The starting design is a 125-residue nanobody modelled against a DUF493 domain-containing protein from Flavobacteriia, where it lies across a helical surface and the neighbouring strands. All structures and binding outcomes described here come from computation, not from experiment.

The target sequence is: MSEENKNQEQKTEEFYIKLKEELNKVEEFPKDFTYKFILPTDNQKIAELKKVFDGARAQFQNRESKNGKYTSITAVIYALDADQVIHYYKKAGEIEGIIML

The starting nanobody sequence is: DVQLVESGGGLVQPGGSLRLSCAASGFTFSRAAMGWFRQAPGKEREFIGAIKAFGDTTYYAISERGRFTISRDNSKNTLYLQMNSLRPEDTAVYYCAAASGLSKRPRNPDEYYYWGQGTLVTVSS

The two are predicted to dock like this:
């Protein structure tokens, strides 16, 4: 594994550590939790993202960018705890080209 | 809907200072990386600097000479740019922008998926 890949993985892990800390401070689980994603407009990638949430009974809203190159996807799940929220971030993050907000 | 609204631009004399603000709504501000860009007439959009999600870690353009300071107040959903020792070549429209907190290339405008409308800064005698 290259030094660049190790550095990127460390930065990703640091983000999730801080996210879990914030979620445990400011959220009262269980609750509805909202994700926002951006993908290139590609029906297969959008379907992959929706499949990530099959076990969560997520509700989705999609919105294409003005030029049609990107699709914004809002997903709402009933989240039980911060670990579940982070689980779905990590699974969605495996999709090539995904931006997670 | 996501909204970024810049304010604080105006006319200022060379050597002066301005503080720009960017009010954010429609997303979880603390989890976003935030950036400042500017565009002078006839020029491409130029990176000024960025600040990481959650904290105070900042990045500045290589040409930056310590005159500009980026900060954020997560309790007010507001991003700031303090500009000191302003010069006529700083005249531009200044934009704030938001990127994923997982963004790895904060200098690249393609990493930013939400943009404000901009605020004009004119530095002139």
């Amino acid at each position: 594994m290259s030094e660049e890949n190790k550095n990127q993985e460390q930065k990703t892990e640091e983000f999730y550590i801080k996210l879990k800390e914030e979620l445990n401070k400011v959220e009262e689980f269980p609750k509805d939790f909202t994700y926002k994603f951006i993908l290139p407009t590609d029906n297969q990638k959008i379907a992959e993202l929706k499949k990530v949430f099959d076990g969560a009974r997520a509700q989705f809203q999609n919105r294409e960018s003005k030029n049609g190159k990107y699709t914004s996807i809002t997903a709402v799940i009933y989240a039980l705890d911060a670990d579940q929220v982070i689980h779905y971030y990590k699974k969605a993050g495996e999709i090539e080209g995904i931006i997670m907000l | 809907d996501v909204q970024l609204v810049e304010s604080g631009g105006g006319l200022v004399q060379p050597g002066g200072s301005l503080r720009l603000s960017c009010a954010a709504s429609g997303f979880t501000f603390s989890r976003a990386a935030m950036g400042w860009f500017r565009q002078a007439p006839g020029k491409e959009r130029e990176f000024i600097g960025a600040i990481k999600a959650f904290g105070d870690t900042t990045y500045y353009a290589i040409s930056e000479r310590g005159r500009f300071t980026i900060s954020r107040d997560n309790s007010k959903n507001t991003l700031y740019l303090q500009m000191n020792s302003l010069r006529p070549e700083d005249t531009a429209v200044y934009y704030c922008a938001a990127a994923s907190g997982l963004s790895k290339r904060p200098r690249n405008p393609d990493e930013y998926y939400y943009w404000g409308q901009g605020t004009l800064v004119t530095v002139s005698s």

Numbering is sequential along each chain and follows no antibody scheme. On the helical side, binder F54 in CDR2 rests against target F15, K18, L19 and E22, while R31 in CDR1 forms salt bridges with target E22 and E27. CDR3 spans both regions: its L102 and K104 meet the helix, and its S100, Y113 and Y114 meet the strands.

Trial 1 combines S30->R in CDR1 with L102->P and K104->G in CDR3, and scores below the starting design. R30 replaces a hydrogen bond to target E22 with a salt bridge, P102 trades target T12 for M100, and G104 makes backbone hydrogen bonds to target Q8 and K11. Binder Y113 loses target I38. Proline and glycine may disturb the loop, but the three effects cannot be separated.

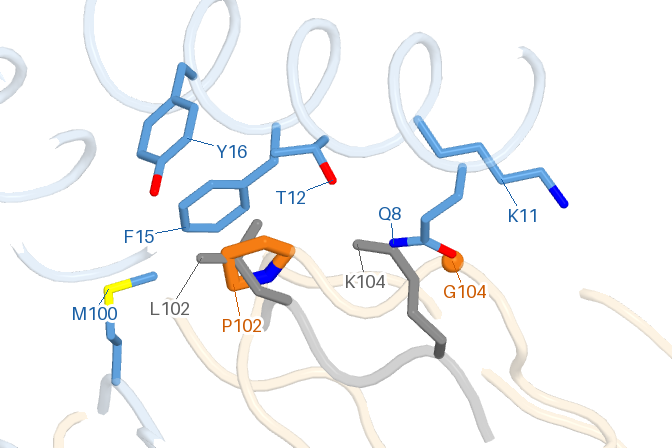
L102->P and K104->G, with old side chains in gray, new ones in orange, and target residues including Q8, T12 and F15 in blue. Dashes in these pictures mark polar contacts in a single prediction; the description keeps to bonds found in a majority of the models.

Trial 2 makes the single CDR2 substitution F54->Y, which underperforms the starting design in silico. The variant cannot be placed reliably on the target, so there are no new contacts to compare. The added hydroxyl may be hard to accommodate where phenylalanine meets target F15 and L19.

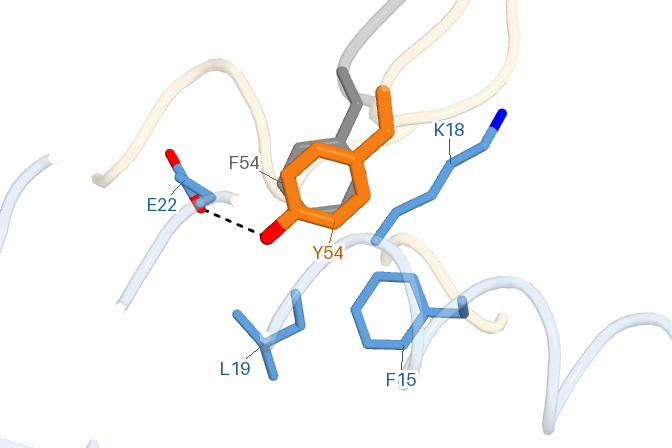
F54->Y beside target F15, K18, L19 and E22.

In trial 3, F54->N is predicted to bind more weakly than the starting design. Again no dependable pose emerges. A small polar amide probably cannot replace the broad nonpolar face that phenylalanine presents to the target helix.

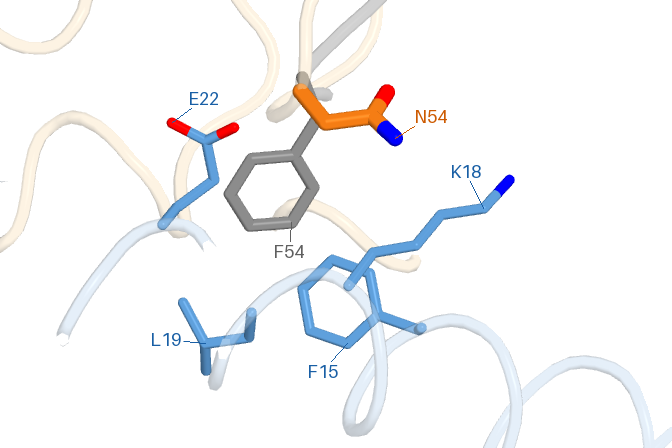
F54->N beside target F15, K18, L19 and E22.

Trial 4 introduces S30->R, R31->M and S100->D, and outperforms the starting design in silico, becoming the best design so far. Position 31 gives up its salt bridges, and methionine settles among target F15, L19, Y89 and L101, a largely hydrophobic patch that plausibly suits it better than arginine. R30 now supplies a salt bridge to target E22 and also touches V26. D100 keeps the hydrogen bond to the backbone of target M100 and adds packing against I99. All three substitutions are carried forward.

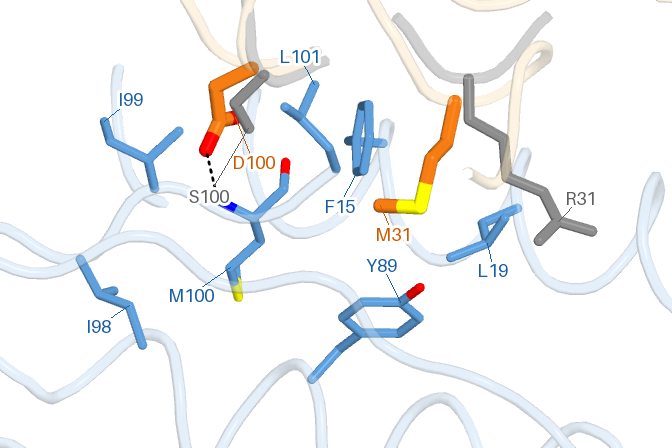
R31->M and S100->D with target F15, L19, Y89 and I98 to L101.

Trial 5 alters CDR3 with D100->P, Y113->N and Y114->F, a set predicted to be damaging relative to the best design so far. Proline loses the hydrogen bond to target M100, and N113 keeps target I99 but not I38 or Y70, while F114 packs as the tyrosine does. Binder M31 also loses target L101. A new salt bridge from binder D56 to target K18 apparently does not compensate.

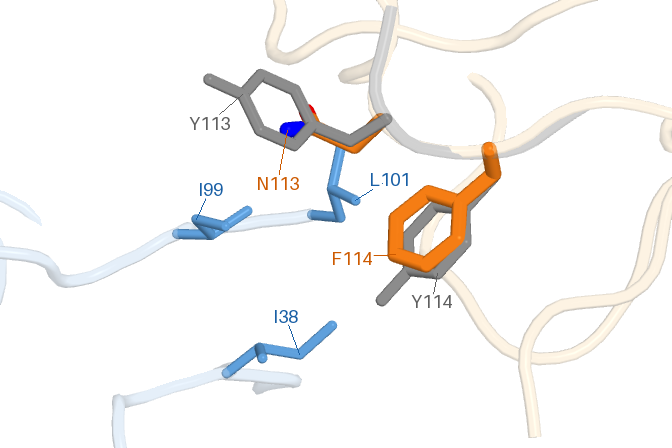
Y114->F and Y113->N near target I38, I99 and L101, with the old binder laid onto the new pose.

In trial 6, Y113->G alone is predicted to bind more tightly, and is adopted. The tyrosine lies against target I38, Y70 and I99, whereas glycine only grazes I38 and I99. Elsewhere, binder D100 gains packing with target M100 and binder L102 reaches target Y16, although R30 leaves target V26. Removing the ring may let CDR3 settle more favourably, which suggests that a side chain can make contacts and still be a net cost.

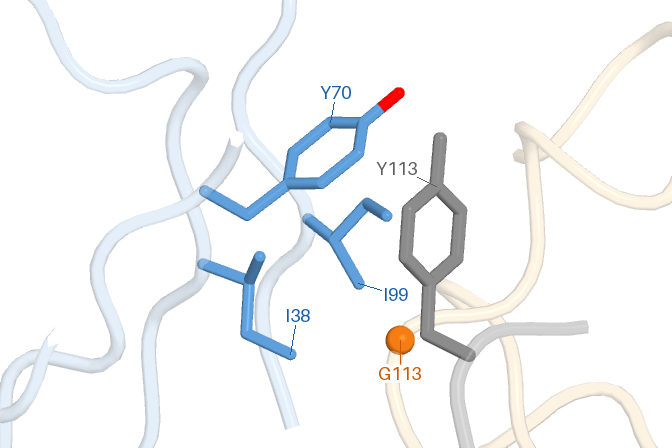
Y113->G beside target I38, Y70 and I99.

Trial 7 brings together A33->I in CDR1 and R105->N and D110->E in CDR3, and scores above the best design so far. Positions 33 and 105 have no persistent target contact before or after, and position 110 only brushes target I99 in either form. The contacts do not explain the gain, and the three substitutions are retained together.

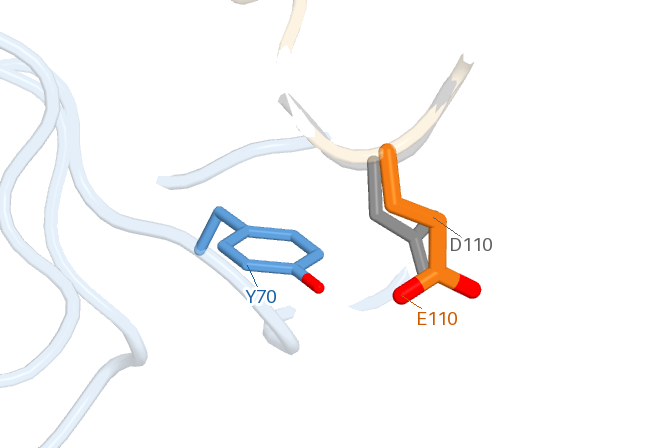
D110->E near target Y70.

Trial 8 tests M31->I, which is predicted to be severely damaging. Isoleucine keeps target F15 and Y89 but loses L19. Both side chains are hydrophobic and similar in volume, so shape is the likely difference: flexible, unbranched methionine can extend into a space that a residue branched near the backbone fills poorly.

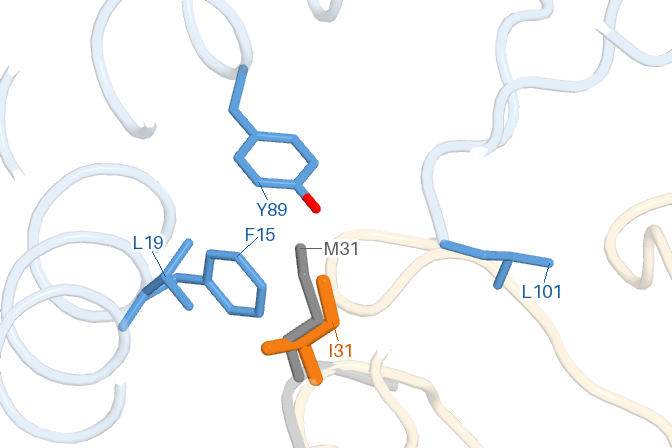
M31->I among target F15, L19, Y89 and L101.

With A53->Y in CDR2, trial 9 scores far below the best design so far. Tyrosine packs against target F15, which alanine only skims in that design. However, binder F54 loses target F15 and L19, and binder M31 exchanges target Y89 for K18. The larger ring appears to win its contact by displacing its neighbours.

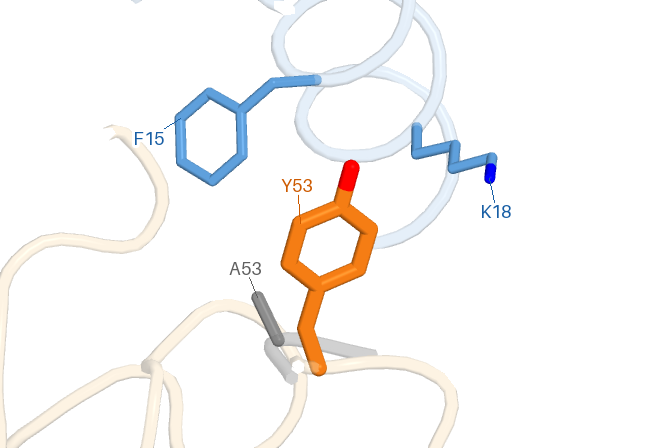
A53->Y beside target F15 and K18.

Trial 10 combines F54->Q, A98->V and G113->W, and underperforms in silico. Q54 retains target K18 and E22 but lets go of the hydrophobic F15 and L19, while V98 in CDR3 remains marginal. W113 recovers packing with target I38, Y70 and I99, yet binder L102 loses target Y16, reversing a gain from trial 6. Either change could outweigh the added contacts, which include a hydrogen bond from binder T28 to target Y89.

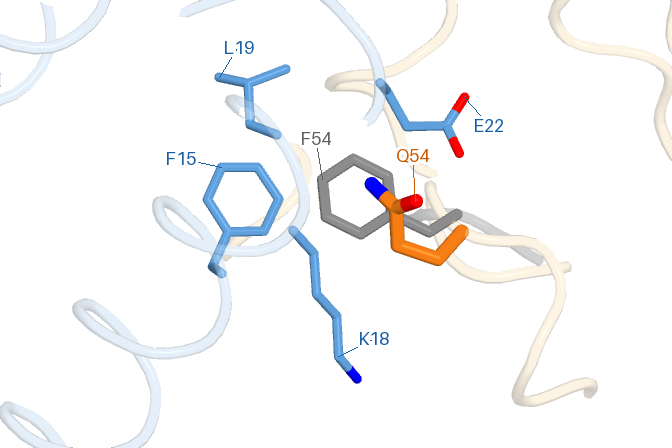
F54->Q with target F15, K18, L19 and E22.

In trial 11, the variant carrying F54->Y, A99->G and L102->D is predicted to bind much more weakly. Y54 holds target F15 and K18 but not L19 or E22. D102 hydrogen-bonds to target T12 while abandoning F15 and Y16, and G99 in CDR3 stays peripheral. Reduced nonpolar coverage of the helix by both loops is a plausible cause.

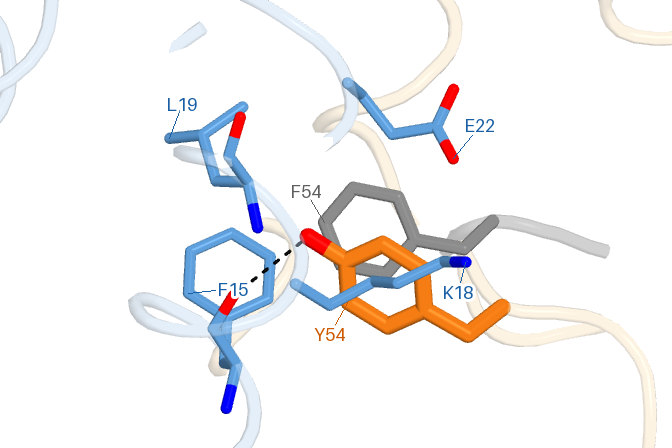
F54->Y with target F15, K18, L19 and E22.

Trial 12 applies F29->I, M31->I and D100->T, and scores far below the best design so far. Position 29 makes no lasting target contact either way, and I31 only grazes the hydrophobic patch. T100 preserves the backbone hydrogen bond but not the packing of aspartate, and binder R30 and F54 both lose packing with target E22. Trial 8 suggests that isoleucine at 31 could account for much of the decline.

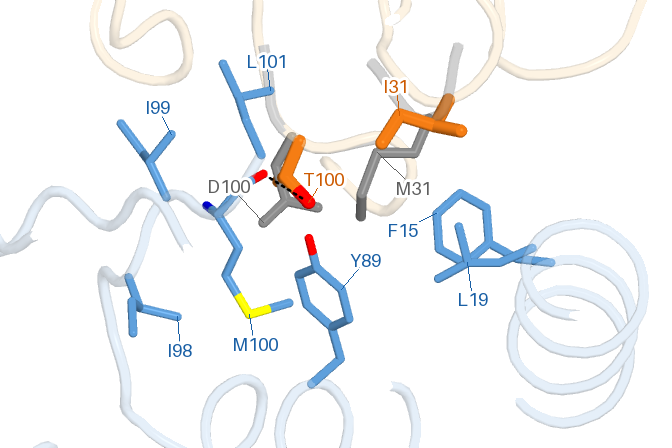
M31->I and D100->T with target F15, L19, Y89 and I98 to L101.

Trial 13 restores three starting residues through M31->R, D100->S and G113->Y, and underperforms by a wide margin in silico. Arginine keeps target L19 but loses F15 and Y89, and serine retains only the hydrogen bond to target M100. Y113 packs against the target strands, and binder L102 again loses target Y16, as it does with tryptophan at 113.

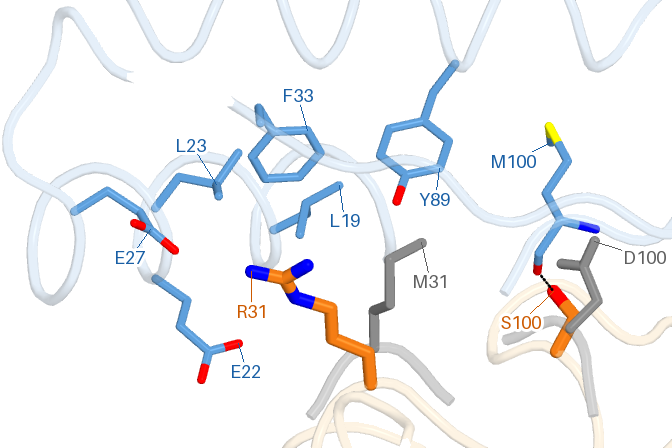
M31->R and D100->S near target L19, E22, E27, Y89 and M100.

Trial 14 joins T28->I in CDR1 to K52->E and G55->S in CDR2, and is predicted to be advantageous, so it becomes the best design so far. Where threonine makes only glancing contacts, isoleucine packs against target L23 and F33. Binder G26 gains a backbone hydrogen bond to target K36, although R30 now lies near the like charge of target K25. Positions 52 and 55 have no stable target contact, making the nonpolar packing of I28 the likeliest contributor, though it is not tested alone.

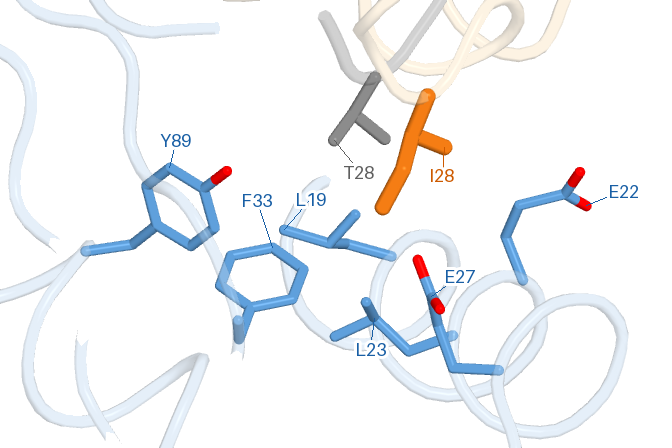
T28->I among target residues including L23, F33 and Y89.

In trial 15, M31->V, A99->Y and G101->Y together are predicted to be highly damaging. No reliable pose is obtained, so any explanation is tentative. Valine is shorter than methionine and branched like isoleucine, and the two tyrosines add bulk at CDR3 positions where small residues lightly touch target L101 and F15.

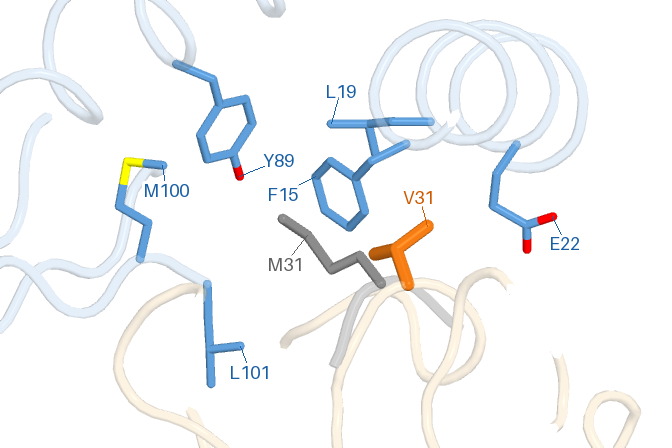
M31->V near target F15, L19, Y89 and L101, with the variant laid onto the earlier design's pose.

Trial 16 makes the reversions R30->S, M31->R and D100->S, and is predicted to bind far more weakly than the best design so far. The serines hydrogen-bond to target E22 and M100, respectively. R31 forms hydrogen bonds to target Y89 and the backbone of L101 but packs only against L19, and binder I28 loses target L23 and F33. Polar bonds seem a poor exchange for hydrophobic packing here.

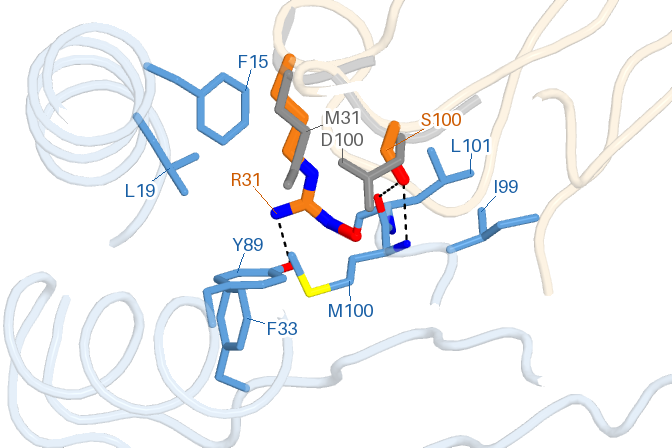
M31->R and D100->S with target F15, L19, F33, Y89 and I99 to L101.

Trial 17 combines R30->S, D100->S and K104->S, which are predicted to be tolerated, scoring about level with the best design so far without replacing it. S30 and S100 make the same hydrogen bonds as in trial 16, and S104 leaves target Q8. Target K36 trades its bond with binder G26 for a salt bridge with binder D1. Since both trials share the first two substitutions, the contrast points to M31->R as the main liability in trial 16.

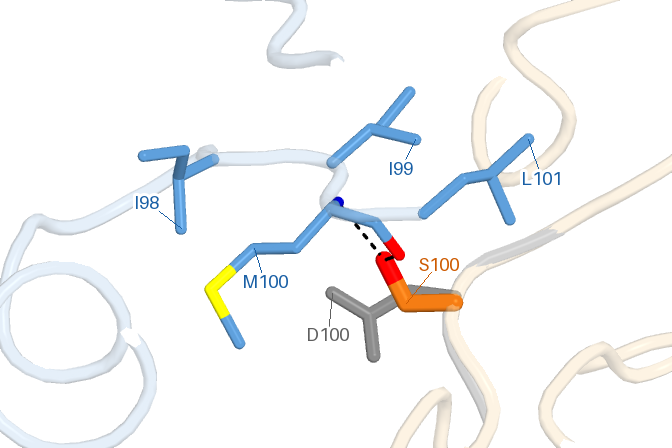
D100->S beside target I98, I99, M100 and L101.

The best design overall is that of trial 14, which scores far above the start and has a confidently predicted interface. It carries T28->I, S30->R, R31->M, A33->I, K52->E, G55->S, S100->D, R105->N, D110->E and Y113->G.

Its sequence is: DVQLVESGGGLVQPGGSLRLSCAASGFIFRMAIMGWFRQAPGKEREFIGAIEAFSDTTYYAISERGRFTISRDNSKNTLYLQMNSLRPEDTAVYYCAAADGLSKNPRNPEEYGYWGQGTLVTVSS

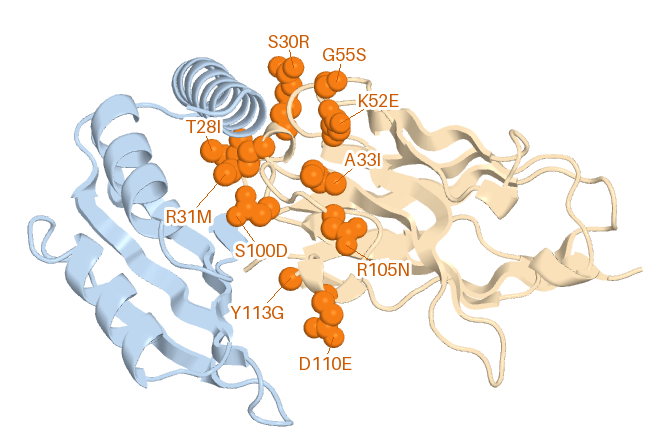
The whole final complex, with the target in pale blue, the binder in pale orange and side chains that differ from the start as orange spheres.

The predictions favour a binder that covers the hydrophobic surface around target F15 and L19 with side chains of the appropriate shape, above all methionine at 31 and phenylalanine at 54. Binder L102 extends this coverage to target T12 and Y16, and binder I28 to target L23 and F33, although both are judged only from combined substitutions. Along the strands, the favoured design has glycine at 113, Y114 against target I38 and L101, and a small polar residue at 100 bonded to the backbone of target M100. The charges at binder 30, 100 and 104 appear dispensable, since serine is tolerated at all three together. The predictions disfavour arginine or branched residues at 31, tyrosine or polar amides at 54, and large aromatic rings at 53 or 113, where added contacts come at the expense of others.